Side-chain changes in a minibinder against the protease Prp

The surface that this binder covered on the ribosomal processing cysteine protease Prp was formed mainly by two helices, with small and hydrophobic residues across the middle and polar ones toward the edge. The binder was a helical protein of 64 residues. All structures and binding effects described here were computed, and none was measured.

Target sequence: MITAKFKKKNNQIYWYQVNGHAGFANIGNDIVCAGVSALYITVTNALLSFGKTFERDEGYFILDPTDKELASLKILYDGIVSIAEQYPEHVKVEE

Starting binder: SLTINFENLKNPEQAKKFLAAIVKGLKTGDVEEFAKEVGISLEDAKKILEIFSKNAPEFEKFLE

Computed backbone of the complex, before any changes:
């Protein structure tokens, strides 16, 4: 199971963590894991490049997010939520 | 082979290329070409394109 955790303040994500393995298929053929990782790694790399995202508590903390951080976080959140809706036994979102 | 390691942020270029390939496959509708490009079965290609179909315009904008 992949677990994606999001913490919000004033309805804005300020911290997130993505852990686990989907267990949808064998290692190397798990398209659910591939889909989550594509979103997670791409969005995290962009957030780090913006200079306001830091590793905290085994996840990523966003300090004083602007519109580009919020837009990037929305891509990650909406994408993982969509995967969790299609594969609820393999991906879970916790808020 | 698509082996995903959640603790590894070392390959953001490959993650971005994979997401870009997905967006391209959704835009063209060419599932067979997407499957070849990524190196997966046609069945898996259909599933991953379906996963991302709902939010494709947002992903495209983000990647630009």
């Amino acid at each position: 199971m992949i677990t994606a955790k999001f913490k919000k303040k004033n309805n804005q994500i300020y911290w997130y963590q993505v852990n686990g393995h989907a267990g949808f298929a064998n290692i190397g053929n798990d398209i659910v894991c591939a889909g989550v990782s594509a979103l997670y790694i791409t969005v995290t790399n962009a957030l780090l490049s913006f200079g306001k995202t830091f590793e905290r508590d085994e996840g990523y903390f966003i300090l004083d997010p602007t519109d580009k951080e919020l837009a990037s976080l929305k891509i990650l959140y909406d994408g993982i939520v969509s995967i969790a809706e299609q594969y609820p036994e393999h991906v879970k979102v916790e808020e | 082979s698509l082996t995903i390691n959640f603790e590894n942020l070392k390959n953001p270029e490959q993650a971005k290329k994979f997401l870009a390939a997905i967006v391209k496959g959704l835009k063209t509708g060419d599932v067979e070409e997407f499957a070849k490009e990524v190196g997966i079965s046609l069945e898996d290609a259909k599933k991953i394109l379906e996963i991302f179909s709902k939010n494709a315009p947002e992903f495209e904008k983000f990647l630009e």

Each design made one change to the baseline, meaning the best design up to that point, and was compared with it.

P12M was computed to be unfavorable. The binder's Pro12, in helix 2, had rested against the target's Ile41 and Asn45. Methionine reached the same residues, but the pose shifted and the backbone hydrogen bond from binder Ala15 to target Thr42 disappeared. The compact, rigid proline may have seated this helix better than a long, flexible side chain could.

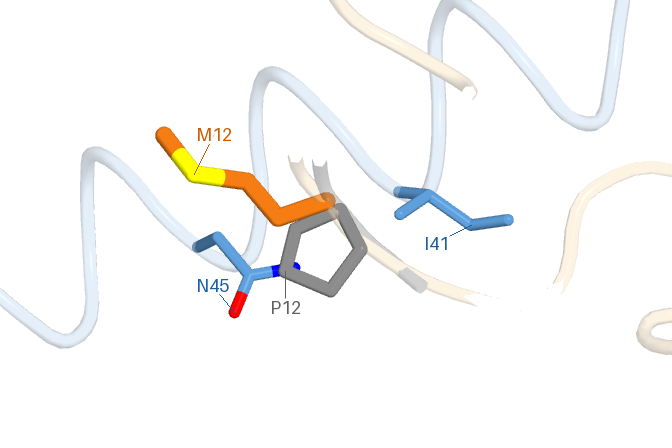
P12M beside target Ile41 and Asn45, with the old side chain in gray, the new one in orange and target residues in blue. Here and below, any dashes link polar atoms that lie close in one sampled model; a bond that most other predictions lack is treated as absent in the text.

I48S came out behind in the prediction. Ile48, in binder helix 4, had only grazed the target's Ile31 and Gly35, and serine kept just the faint contact with Ile31. Although some packing was gained elsewhere, a small polar group was probably a poor fit beside this nonpolar patch.

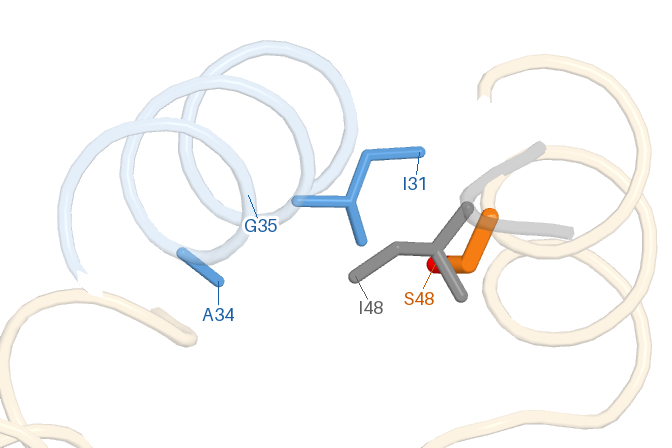
I48S with target Ile31, Ala34 and Gly35.

F59L was predicted to bind more tightly and became the baseline. Phe59, in binder helix 5, had packed against the target's Leu39 and Ile75, whereas leucine only brushed Ile75. Binder Leu19 gained contact with target Ala38, and the Ala15 hydrogen bond was lost, but both things had also happened in the two preceding designs. The smaller side chain may have eased crowding, though the contacts did not explain the gain.

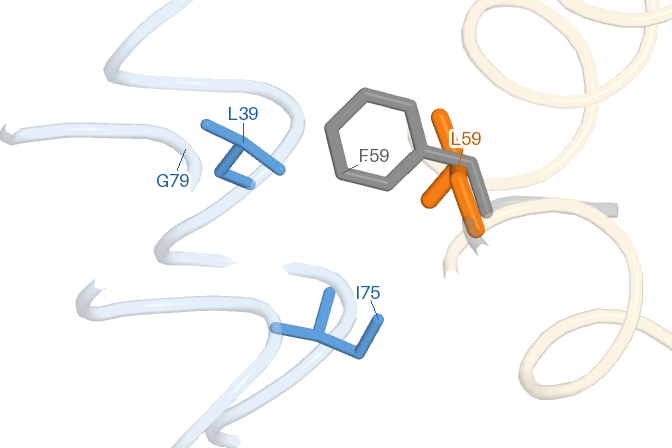
F59L with target Leu39, Ile75 and Gly79.

E50D left the predicted binding essentially unchanged. Glutamate and aspartate at this helix 4 position both made only glancing contact with the target's Gln86, so shortening the acid had little to disturb.

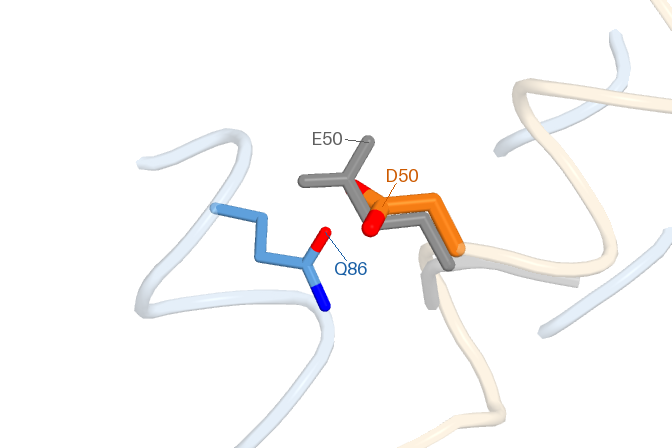
E50D beside target Gln86.

With L19I, the binder was predicted to bind more weakly. Leu19, in helix 2, had spanned the target's Ala38, Leu39 and Thr42, while isoleucine reached only Ala38. The two side chains are isomers, but isoleucine branches closer to the backbone, which likely put its bulk in the wrong place to cover this stretch.

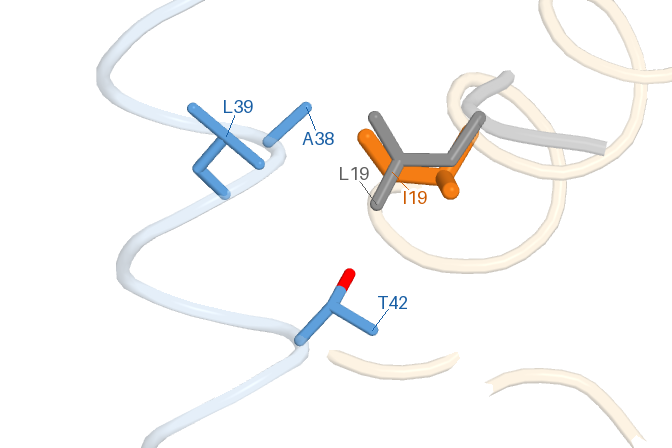
L19I with target Ala38, Leu39 and Thr42.

F18G was computed to be strongly unfavorable. The ring of binder Phe18, also in helix 2, had lain over the target's Ala34 and Ala38. With glycine, the binder could no longer be placed reliably on the target. Alanines leave room for a large partner side chain, so removing the ring probably left a gap, and glycine may also have weakened the helix.

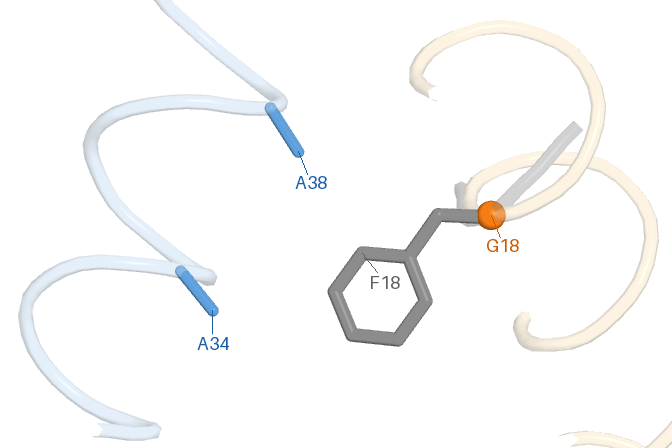
F18G, with the variant laid onto the earlier design's pose, beside target Ala34 and Ala38.

F6L came out about level in the prediction. Phe6, in binder helix 1, had touched the target's loop residues Gly28 and Asn29 as well as Ala34. Leucine retained only Ala34, suggesting that the loop contacts contributed little. The baseline kept phenylalanine.

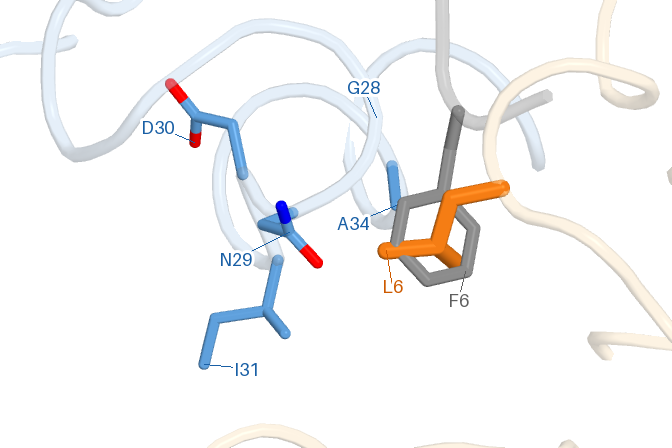
F6L with target Gly28, Asn29, Asp30, Ile31 and Ala34.

E50I was computed to be neutral. Isoleucine skimmed the target's Gln86 just as binder Glu50 had. Neither the negative charge nor a hydrophobic replacement seemed to matter at this edge.

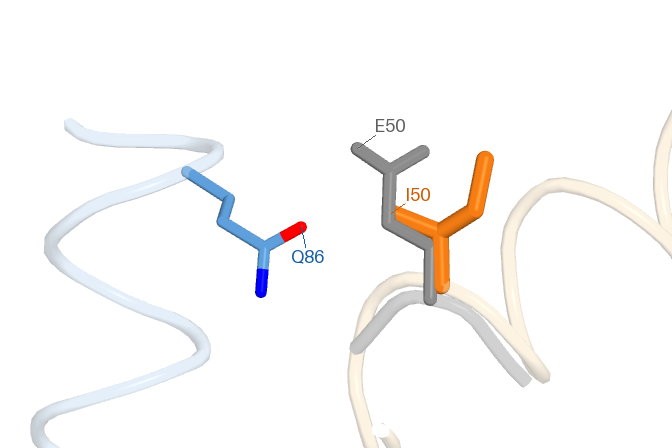
E50I beside target Gln86.

For E7Y, the predicted binding was about the same. Glu7, in binder helix 1, had no consistent contact with the target, and tyrosine only just reached the target's Gly28. Binder Ala15 also picked up target Ala38, but these additions apparently buried too little surface to help.

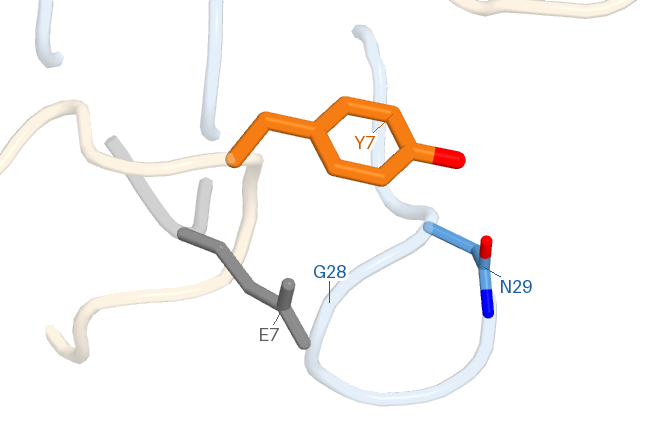
E7Y near target Gly28 and Asn29.

E58D made no appreciable difference to the prediction. Glu58, in binder helix 5, had formed a salt bridge with the target's Lys74 while lying near the like charge of its Asp78. Aspartate preserved both the attraction and the repulsion, which probably left the balance where it was.

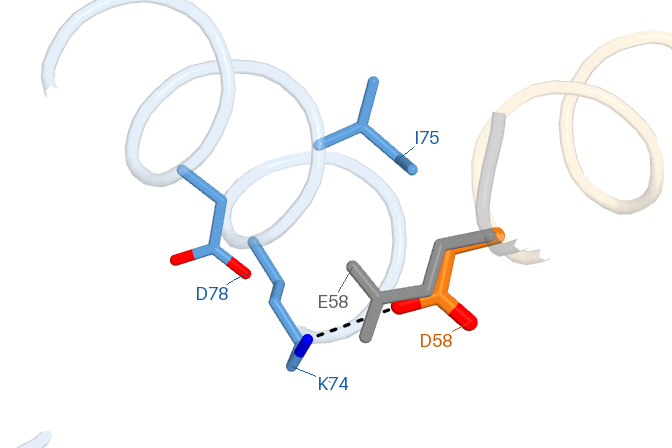
E58D with target Lys74, Ile75 and Asp78.

I4D came out roughly even with the baseline in the prediction. Ile4, in a loop near the binder's N terminus, had packed against the target's Ile2, Cys33 and Val36, and aspartate made no lasting contact. That such packing could go without a clear cost suggested that this end of the binder added little.

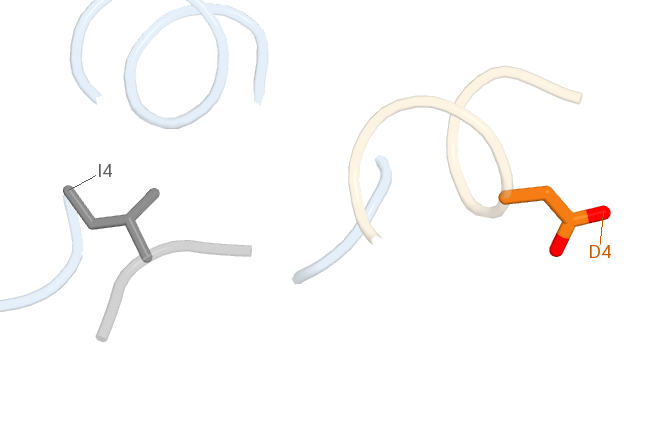
I4D, with the old binder laid onto the new pose and no target residue close enough to be drawn.

F62M was predicted to bind more weakly. Phe62, in binder helix 5, had nestled among the target's Val43, Ala46, Ser72 and Ile75, but methionine held only Val43 and Ile75. Packing was also lost between binder Lys16 and target Thr42, and between binder Leu19 and target Leu39. The broad ring probably filled this site better and helped keep helix 2 seated.

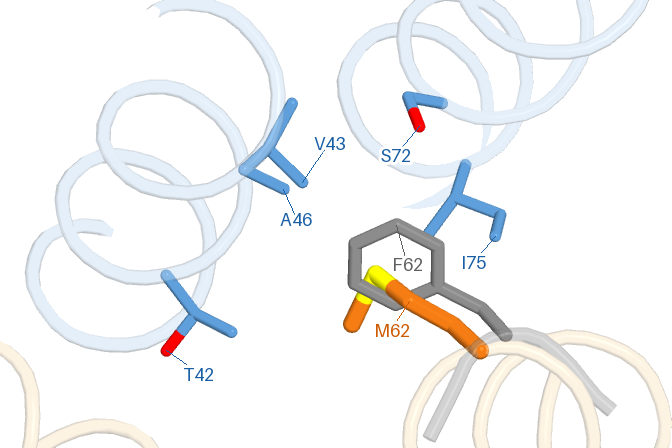
F62M with target Thr42, Val43, Ala46, Ser72 and Ile75.

F52I came out far behind in the prediction. Phe52, in binder helix 4, had covered the target's Gly35 and Leu39, and the isoleucine variant yielded no dependable binding pose. A glycine leaves a hollow on a helix surface where a flat ring can lie close. Isoleucine, though hydrophobic, was presumably too short and too branched to take its place.

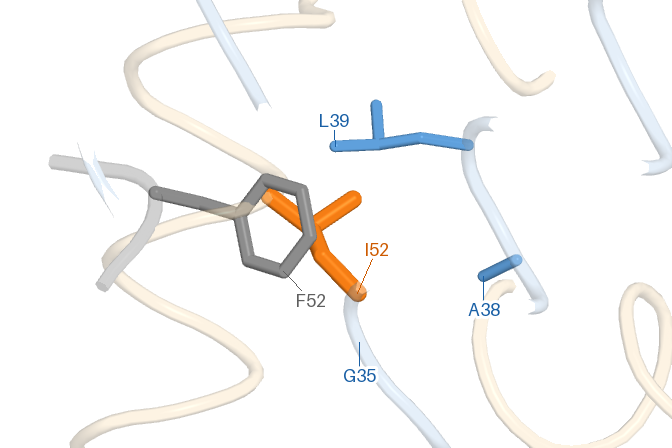
F52I with target Gly35, Ala38 and Leu39.

K10E was computed to have little effect. At this position in binder helix 1, lysine and glutamate each lightly touched the target's Ile41, and the variant added a contact between binder Ala15 and target Ala38. Neither side chain had a charged partner on the target, which may be why the reversal was tolerated.

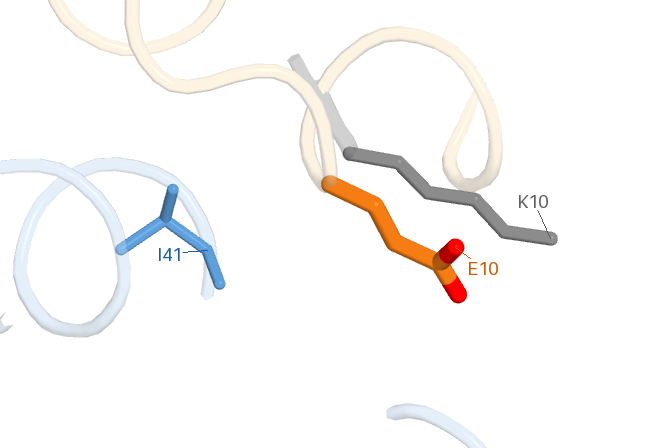
K10E beside target Ile41.

A15P was computed to be unfavorable. Ala15, in binder helix 2, had packed against the target's Ile41. Proline kept that contact and added Ala38, but binder Pro12 lost its hold on Ile41 and Asn45, and the salt bridge between binder Lys54 and target Glu85 broke. Proline lacks the backbone NH that helices use for hydrogen bonding, so local distortion may have outweighed the added contact.

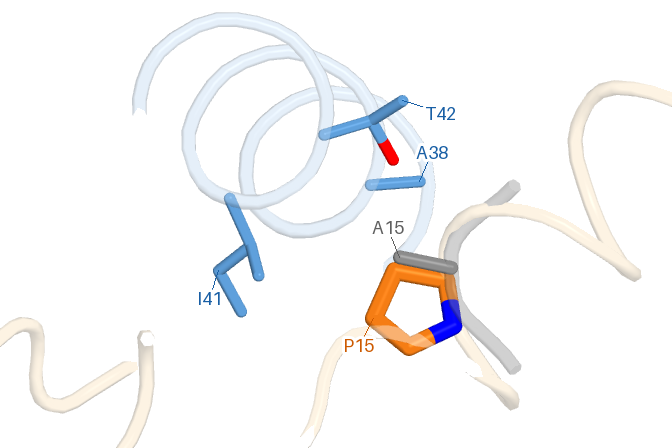
A15P with target Ala38, Ile41 and Thr42.

I51M came out ahead in the prediction and was carried forward alongside F59L. Ile51, in binder helix 4, had packed against the target's Ile83 and Tyr87, with backbone hydrogen bonds to Ser82 and Gln86. Methionine kept that packing and the Ser82 bond while extending to the target's Ile31 and Val32. The Gln86 bond was now made by binder Glu50. The longer, unbranched side chain likely helped by reaching across this hydrophobic cluster.

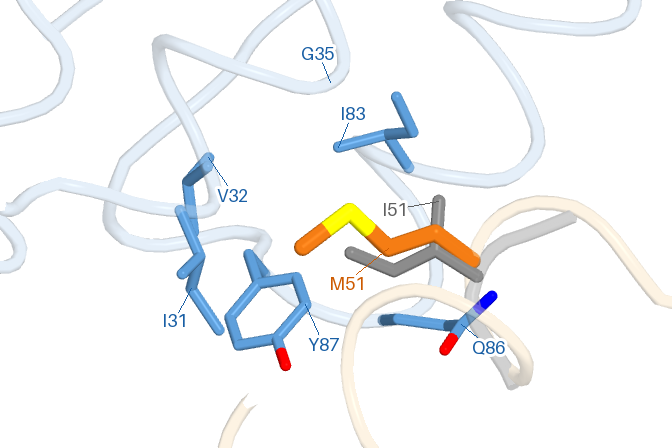
I51M with target Ile31, Val32, Gly35, Ile83, Gln86 and Tyr87.

E50K neither improved nor weakened the predicted binding noticeably, so glutamate stayed. Lysine made the same backbone hydrogen bond with the target's Gln86. As with aspartate and isoleucine earlier, the identity of this binder side chain seemed unimportant.

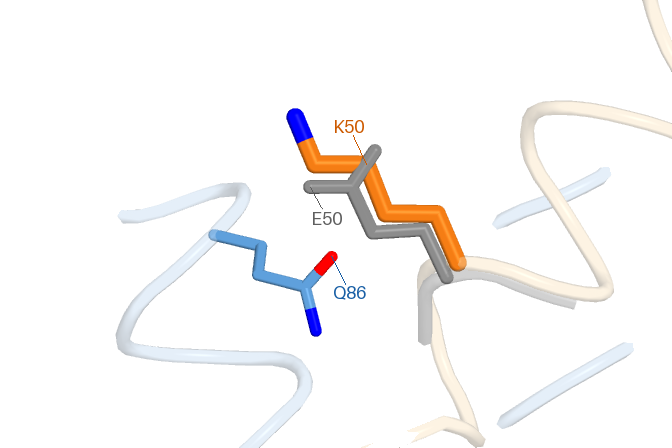
E50K beside target Gln86.

The best design overall combined F59L and I51M. It came out far ahead of the starting binder in the prediction, and its interface was modelled with confidence.

Final binder: SLTINFENLKNPEQAKKFLAAIVKGLKTGDVEEFAKEVGISLEDAKKILEMFSKNAPELEKFLE

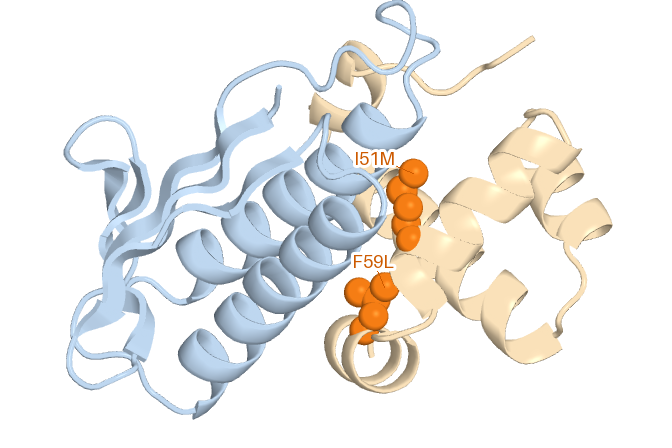
The whole final complex, with the target in pale blue, the binder in pale orange and the side chains that differ from the start as orange spheres.

Taken together, the predictions favored closely fitted hydrophobic side chains over the target's helices. Binder Phe18 over target Ala34 and Ala38, and binder Phe52 over target Gly35 and Leu39, appeared most important, followed by the ring of binder Phe62 between target Val43, Ala46, Ser72 and Ile75. They also favored leucine at binder position 19, methionine at 51 to reach from target Ile31 to Tyr87, a nonpolar residue at 48, and leucine over phenylalanine at 59. Binder Pro12 and Ala15 suited the surface around target Ile41.

The changes to avoid, by these predictions, were removing or replacing the rings at binder positions 18, 52 and 62, and introducing isoleucine at 19, serine at 48, methionine at 12 or proline at 15. Binder positions 4, 6, 7, 10, 50 and 58 tolerated the changes tried without a clear gain. What this target appeared to reward most was nonpolar side chains of the right shape in the middle of the interface.